# Designing a minibinder against a CBS domain-containing protein

The target is a CBS domain-containing protein from a Bdellovibrionales bacterium.

Target sequence: MAETTGLAAKEVEAIMMSSMSSESVEMGVETSKENRKQMKSWSGSPRVRELMTREVFALYEDDTIKFLSDLMKWQRIRHVPVVDQNNHLVGLVSHRGLLEALATSLSAGGEGSLDGQISQSREIAIEEIMQRDPLTVGPDTLLAEAAEIMFTRKFGCLPVVEQGNLVGIITEADFVRSFYQWEVYFG

Starting binder: MKERKEEFKEFLIEMIIDNMRFNIDKLEKLEKQGNGDADEVIEFIEEILEELEEELEIVLKSN

This is the structural model for those sequences.
């Protein structure tokens, strides 16, 4: 494990830099052609609502870390917005924040087994680990602007809010899955 | 505008790798403790790493 971890990180970065050659233009024409038809329906300056995830799995402040962990695992998501009873955004939790909270519990306690420490962490409310007042965008925000914010601020997720109500999220995974459409966004 | 697309592609790759490093580091620490009592946390990390590998392949092959 340790060998793989150290070596993989360094080699992955080097491989990525060498693999980012510019041969994509002509060789991918057939696939890009179909995708470009889709992109043309995004004419002009595409907005966040055109890429955002609309079926958002949100939780409440008093939901537990246990449920958060299960939700992230079951739905294969790494970011969960936190809302109040009126669907107003009050926070955001990432897998990194969850793992850091679990690590803190392990470090603070030496009493009992590791399973006991994890069991105690499962009862902690999400509001105790969530990022409060996360930066948000609107559904009409330009997609390029949202990407610029994520790029410059190094955010993996921006909740999408309209008049205080959570209406979606936009994540790095959303951009990854639509990467071939990026010329429309930035061109 | 192609410069910004390439910059954002590099950003996505960087974020994916950073997330992989974060998760690998956590996994390594749990395994160094030499105890399997954290199986649920280890499984969570392994699923995240699998997702990150899939995303990295998408970005690298979509040139």
């Amino acid at each position: 494990m340790a060998e793989t971890t150290g070596l993989a990180a360094k080699e992955v970065e080097a491989i990525m830099m060498s693999s980012m050659s510019s041969e994509s233009v002509e060789m991918g024409v057939e696939t890009s052609k179909e995708n470009r038809k889709q992109m043309k329906s995004w004419s002009g300056s595409p907005r966040v609502r055109e890429l955002m995830t609309r079926e958002v799995f949100a939780l409440y402040e008093d939901d537990t870390i246990k449920f958060l962990s299960d939700l992230m695992k079951w739905q294969r998501i790494r970011h969960v917005p936190v809302v109040d009873q009126n669907n107003h955004l009050v926070g955001l939790v990432s897998h990194r924040g969850l793992l850091e909270a679990l690590a803190t519990s392990l470090s603070a306690g030496g009493e009992g087994s590791l399973d006991g420490q994890i069991s105690q962490s499962r009862e902690i409310a999400i509001e105790e680990i969530m990022q409060r007042d996360p930066l948000t965008v609107g559904p009409d925000t330009l997609l390029a602007e949202a990407a610029e914010i994520m790029f410059t601020r190094k955010f993996g997720c921006l909740p999408v809010v309209e008049q205080g109500n959570l209406v979606g999220i936009i994540t790095e995974a959303d951009f990854v899955r639509s990467f071939y459409q990026w010329e429309v966004y930035f061109g | 505008m192609k410069e910004r697309k390439e910059e954002f592609k590099e950003f996505l790759i960087e974020m994916i790798i950073d997330n992989m490093r974060f998760n690998i580091d956590k996994l390594e620490k749990l395994e160094k403790q030499g105890n399997g009592d954290a199986d649920e946390v280890i499984e969570f990390i392994e699923e995240i790493l699998e997702e990150l590998e899939e995303e990295l392949e998408i970005v690298l092959k979509s040139n």

Every structure here, and every gain, loss or lack of change in binding, is computed rather than measured.

## 1. F8M, E10Y and I45V

The starting binder is the reference, the design to beat. On its first helix, F8 nestles among target A147, F151, F175, W182 and F186, while E10 has no steady partner. On its second, I45 touches target L99. Do F8M, E10Y and I45V hurt predicted binding?

Yes, badly, and the mutant cannot be placed reliably on the target. Losing a ring from an aromatic cluster is a plausible cause, though the three replacements cannot be separated.

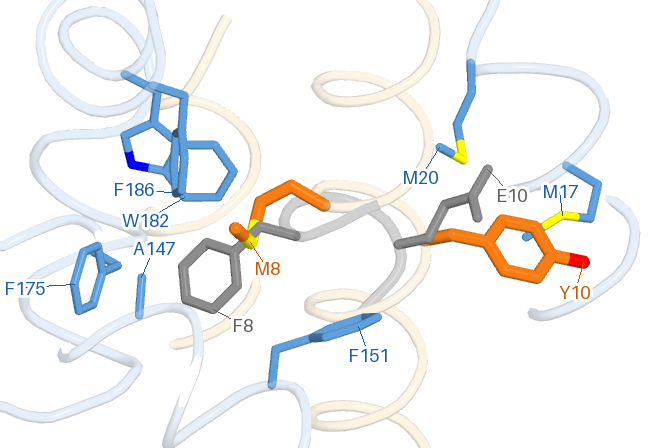
F8M and E10Y laid onto the reference pose near target M17, M20, F151 and W182, with old side chains gray, new ones orange and target residues blue. In every panel, a dashed line is a polar contact in that particular model; the text goes by what most predictions agree on, which may be fewer bonds.

## 2. E10V, F22W and A38L

Binder F22, on the first helix, lies against target R96, L99 and E100. Binder A38 grazes target I118, and E10 makes no lasting contact. Should we expect E10V, F22W and A38L to leave binding intact, or change it?

The prediction is a change much for the worse, with no dependable pose. Tryptophan and leucine are both larger than the residues they replace, so crowding is possible.

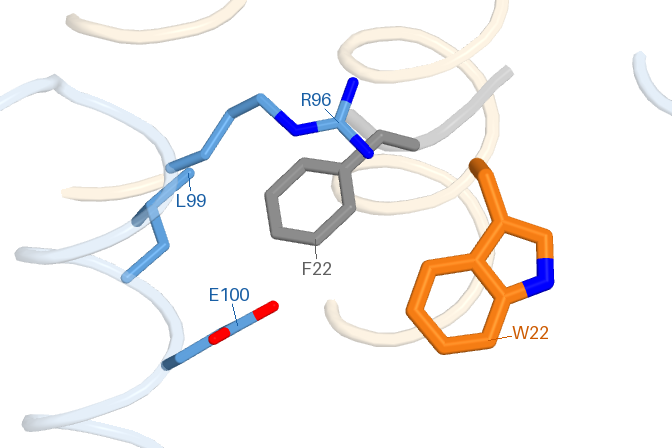
F22W laid onto the reference pose beside target R96, L99 and E100.

## 3. F8L

This mutant alters only binder F8, whose partners include four aromatic target residues. Is F8L likely to strengthen binding?

No, it is predicted to weaken it, and the bound arrangement becomes uncertain. Leucine is still hydrophobic, which suggests that the size or flat face of phenylalanine matters here too.

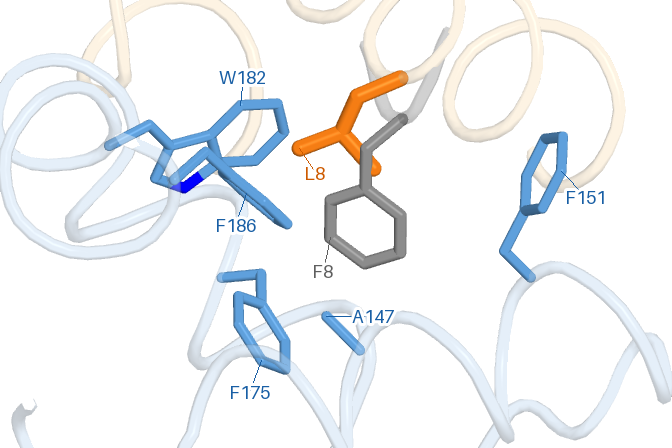
F8L laid onto the reference pose among target A147, F151, F175, W182 and F186.

## 4. L12N

One helical turn along, binder L12 rests on target E172, F175 and V176. Hypothetically, would L12N make this binder worse or better?

Far worse, by prediction, and no convincing complex emerges. Asparagine is close to leucine in size, but its amide probably gives up water without finding good hydrogen bonds on this largely nonpolar patch.

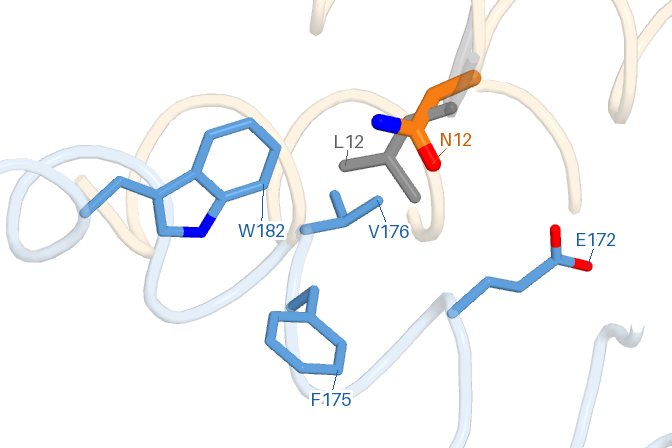
L12N laid onto the reference pose near target E172, F175, V176 and W182.

## 5. F8L, I17T and Q33I

Along the binder's first helix, F8 occupies the aromatic cluster, I17 touches target M16, and Q33 brushes target L114. Do F8L, I17T and Q33I hurt binding?

Yes, predicted binding falls steeply, leaving no trustworthy pose. F8L is harmful alone, and the larger loss here suggests that at least one of its companions adds to the damage.

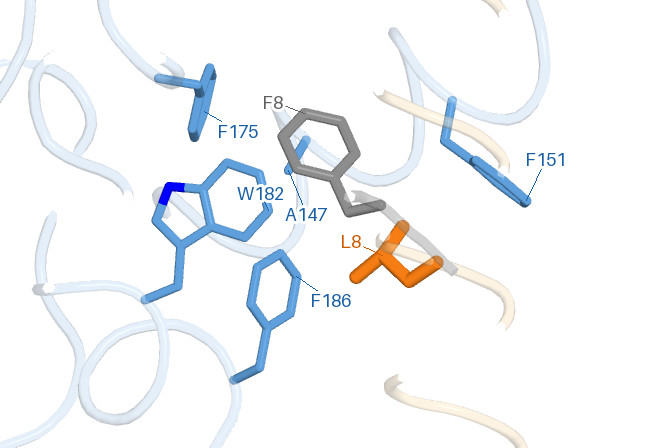
F8L laid onto the reference pose, with target F151, F175, W182 and F186.

## 6. N63Y

N63, in the loop that ends the binder, only skims target S24. Should we expect N63Y to leave binding intact, or change it?

Predicted binding stays about the same, and the reference is kept. The pose shifts and binder V59 meets target F179, but the tyrosine finds no steady partner. A large ring seems to offer little without a surface to settle on.

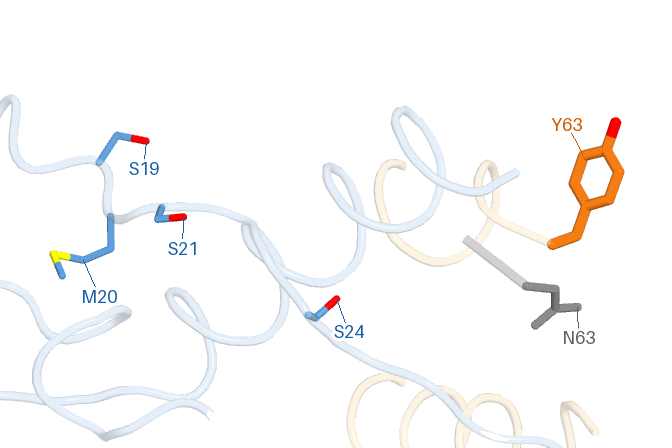
N63Y near target S19, M20, S21 and S24.

## 7. E40K

E40, on the binder's second helix, has no persistent contact with the target. Is E40K likely to strengthen binding?

No, it is predicted to weaken it greatly, and the mutant has no reliable placement. The reference's contacts do not explain this. Repulsion from nearby target K66 is one possibility, although acidic residues lie nearby too.

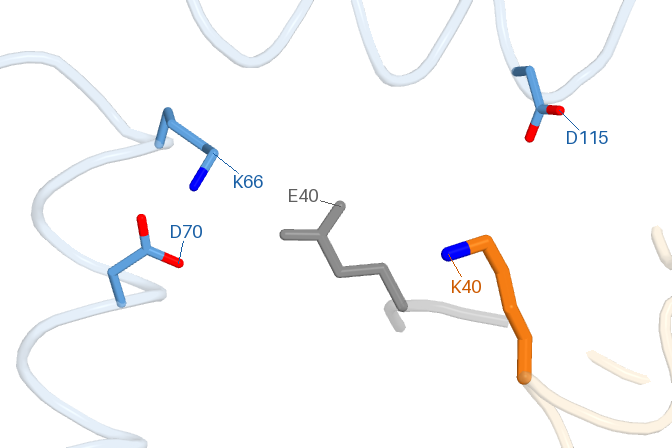
E40K laid onto the reference pose near target K66, D70 and D115.

## 8. F11L

F11, on the binder's first helix, leans on target M150 and F151. Would F11L make the binder worse or better?

Better, in the prediction, and this mutant becomes the reference. L11 keeps only target F151, and the pose shifts. Binder F8, M15 and V59 gain target E148, K154 and F179 respectively, while binder K5, F8 and N19 lose target F179, F175 and a hydrogen bond to R96. The smaller side chain may let the whole binder seat more comfortably.

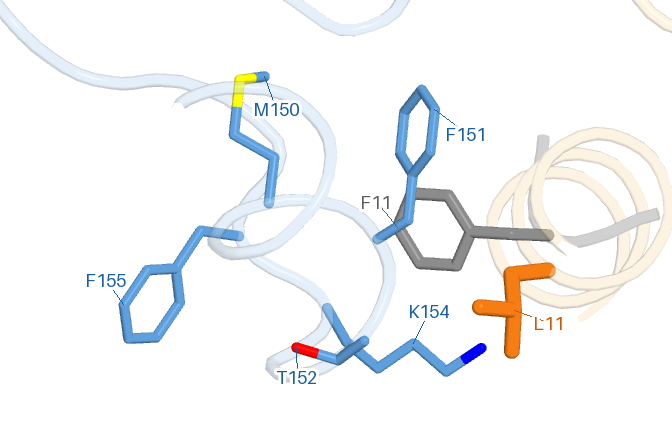
F11L beside target M150, F151, T152, K154 and F155.

## 9. R4K, E14D and N19Y

On the first helix, binder R4 and E14 form salt bridges with target E148 and K154, and binder N19 hydrogen-bonds to target H95. Do R4K, E14D and N19Y hurt binding?

Yes, the computed loss is large, and no clear pose remains. Lysine and aspartate keep the charges but shorten the reach, while tyrosine adds bulk at a polar site. Any of these could be responsible.

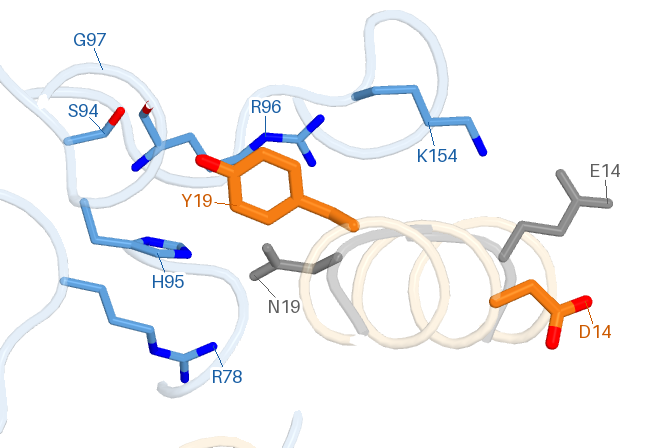
N19Y and E14D laid onto the reference pose near target R78, H95, R96 and K154.

## 10. F8L, D37E and I48D

Binder F8 now touches target A147, E148, F151, W182 and F186. On the second helix, D37 sits against the similarly charged target D115, and I48 against target H95. Should we expect F8L, D37E and I48D to leave binding intact, or change it?

They change predicted binding for the worse. In a shifted pose, L8 loses target A147, E37 adds target I118 but stays beside D115, and D48 forms a salt bridge with target R78. Binder E14 loses its bridge to target K154. The new contacts apparently cannot repay the combined costs.

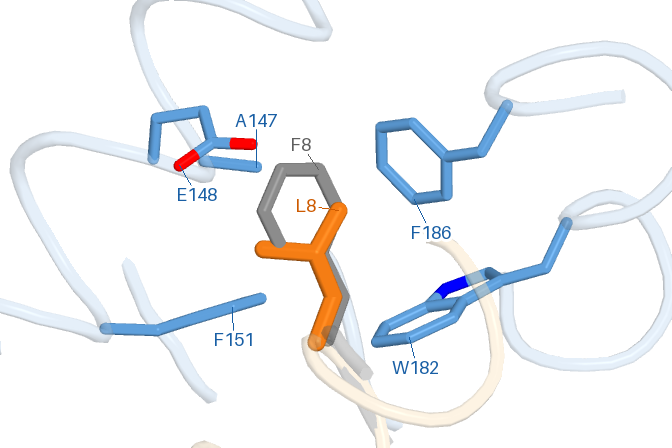
F8L near target A147, E148, F151, W182 and F186, with the old binder laid onto the new pose.

## 11. V41T

V41, on the binder's second helix, presses against target L102. Is V41T likely to strengthen binding?

Yes, a gain is predicted, and the new reference carries both F11L and V41T. T41 hydrogen-bonds to target R122. Threonine has nearly the shape of valine, with a hydroxyl in place of one methyl, so it probably adds a polar link without needing more room.

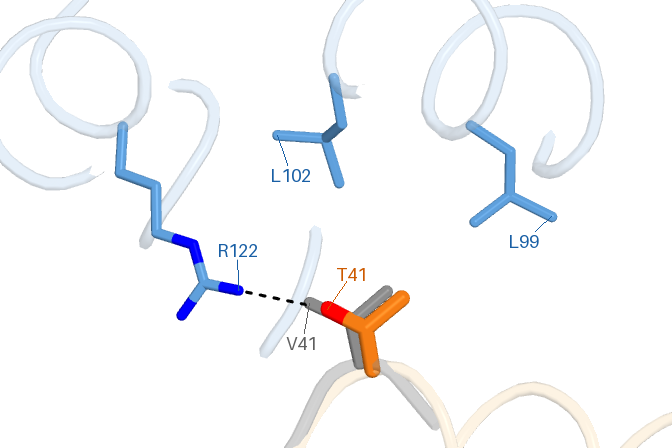
V41T with target L99, L102 and R122.

## 12. I16Y, K29Q and E47I

On the binder's first helix, I16 just reaches target E172 and V176, and K29 has no regular partner. On the second, E47 grazes target K73. Hypothetically, would I16Y, K29Q and E47I make binding worse or better?

Better, as modelled, and all three join the reference. Y16 lies against target E172 and V176 and hydrogen-bonds to R78. Binder I47 rests on target K73, while Q29 only brushes target A103 and S107.

Elsewhere, binder N19 regains its bond to target R96, L52 meets target R78, and E55 no longer sits close to the like charge of target E172. Tyrosine's ability to fill space and hydrogen-bond is an appealing explanation, but no mutant isolates it.

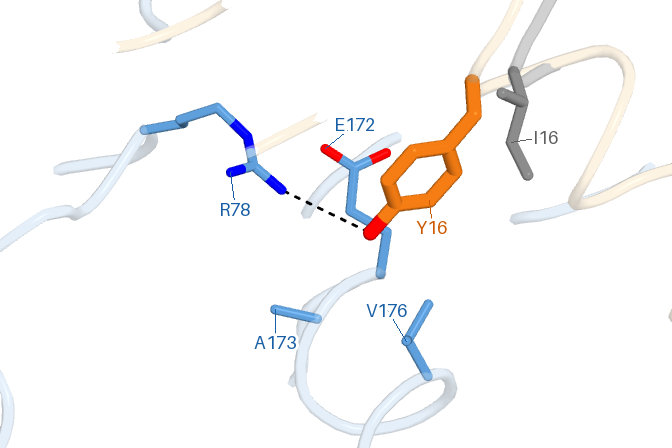
I16Y among target R78, E172, A173 and V176.

## 13. F8L, M15R and F44L

Binder F8 sits in the aromatic cluster, M15 touches target F151, K154 and E172, and F44, on the second helix, covers target M72, K73, L98 and L99. Do F8L, M15R and F44L hurt binding?

Yes, severely in the prediction, which yields no dependable complex. Removing two rings and putting a charge near target K154 may undermine both helices, though each replacement's share is unknown.

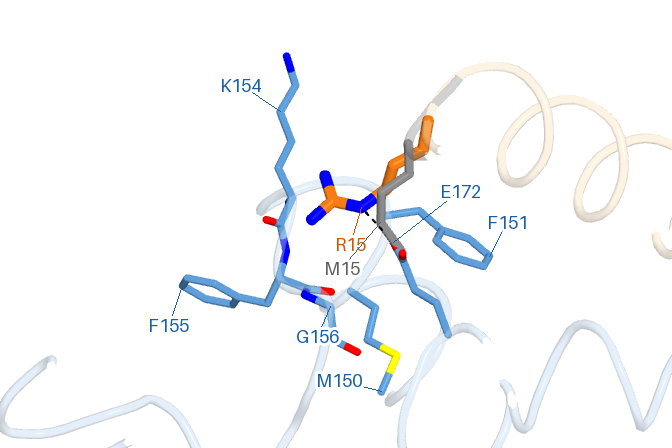
M15R near target M150, F151, K154, F155 and E172.

## 14. D37L

D37, early in the binder's second helix, now touches target I118. Should we expect D37L to leave binding intact, or change it?

It leaves predicted binding essentially intact and is not carried forward. L37 touches the same isoleucine, and binder K5, E10 and I13 pick up target E183, M20 and M16. This position seems to accept either a charged or a nonpolar side chain.

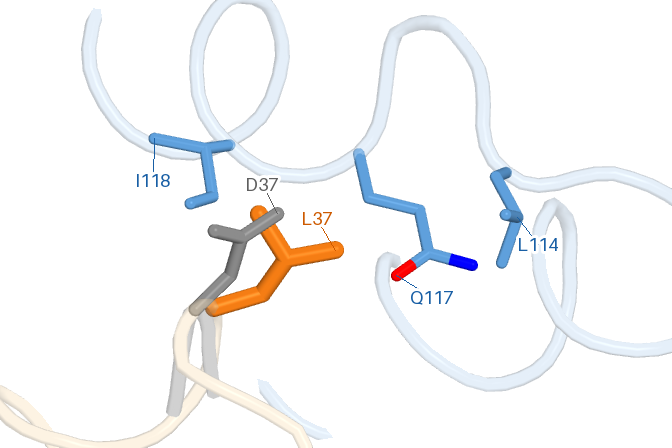
D37L near target L114, Q117 and I118, with the old binder laid onto the new pose.

## 15. K9R, L11Q and K26R

Along the binder's first helix, K9 lies on target F179, L11 meets target F151 and T152, and K26 skims target E100 and A103. Are K9R, L11Q and K26R likely to strengthen binding?

No, much weaker binding is predicted, with the pose unresolved. Polar glutamine may suit the ring of target F151 poorly, but the two bulkier arginines could also contribute.

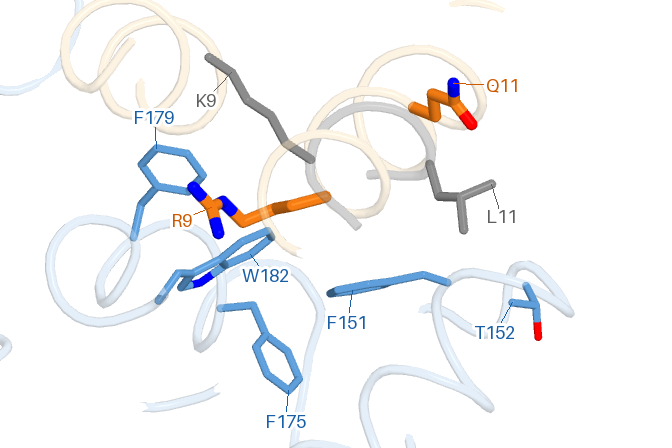
K9R and L11Q laid onto the reference pose near target F151, T152, F179 and W182.

## 16. F8L, M15L and E46P

Binder F8 and M15 both count target F151 among their partners, while E46, midway along the second helix, has no stable target contact. Would F8L, M15L and E46P make the binder worse or better?

Much worse, as computed, and no credible pose is found. Proline lacks the backbone hydrogen that a helix needs, so it may compound the cost of F8L. The effect of M15L cannot be separated out.

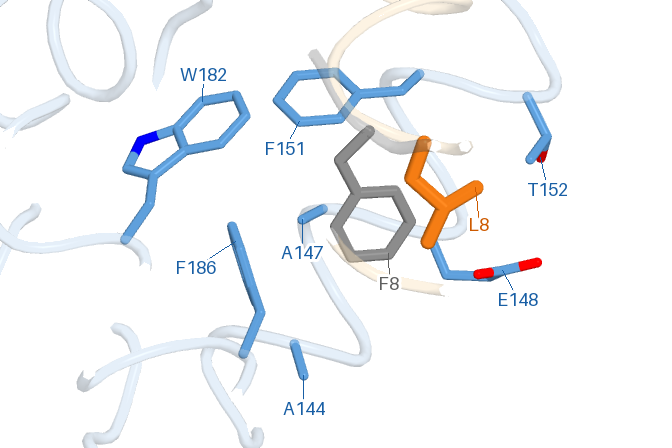
F8L laid onto the reference pose beside target A147, E148, F151, W182 and F186.

## 17. N19K, F22N and E55R

Binder N19 hydrogen-bonds to target R96 and E172, and F22 lies across target R96, L99 and E100. On the second helix, E55 forms a salt bridge with target R78 and touches V176. Do N19K, F22N and E55R hurt binding?

Yes, predicted binding drops sharply, and the binder's position becomes uncertain. Two new positive charges would face target arginines while a broad nonpolar contact disappears, so repulsion and lost packing are both plausible.

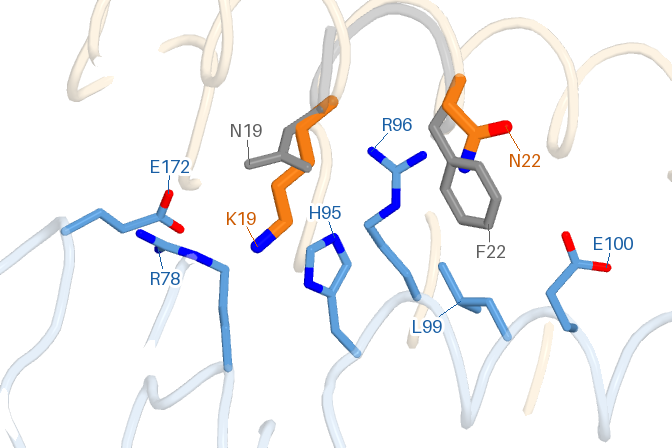
N19K and F22N laid onto the reference pose near target R78, R96, L99, E100 and E172.

## What this target wants from a binder

The best design is mutant 12, which carries F11L, I16Y, K29Q, V41T and E47I. It is predicted to bind far better than the start, with a confidently modelled interface.

Final binder: MKERKEEFKELLIEMYIDNMRFNIDKLEQLEKQGNGDADETIEFIEIILEELEEELEIVLKSN

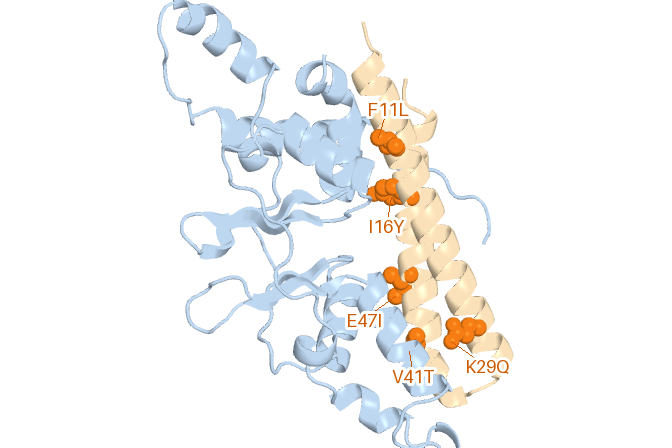
The final complex, with the target pale blue, the binder pale orange and side chains that differ from the start as orange spheres.

On the binder's first helix, the predictions favor a nonpolar face against target F151, V176, W182 and F186: phenylalanine at 8 and leucines at 11 and 12, with M15 alongside. Size preferences are local, since exchanging phenylalanine for leucine helps at 11 and hurts at 8. Farther along the interface, binder F22, F44 and I45 cover the patch around target L99, though none is tested alone.

Around the target's basic residues, the predictions favor acids and hydrogen-bonding groups. In the final model, binder D18 and N19 engage target R96, while binder Y16, E51, E54 and E55 engage target R76 or R78. Binder T41 offers a small hydroxyl-bearing side chain to target R122, and binder E40 bridges to target K66 and R122.

The clearest things to avoid are leucine at binder position 8, asparagine at 12 and lysine at 40. Combined replacements also argue, less directly, against proline within a helix and positive charges facing the target's arginines.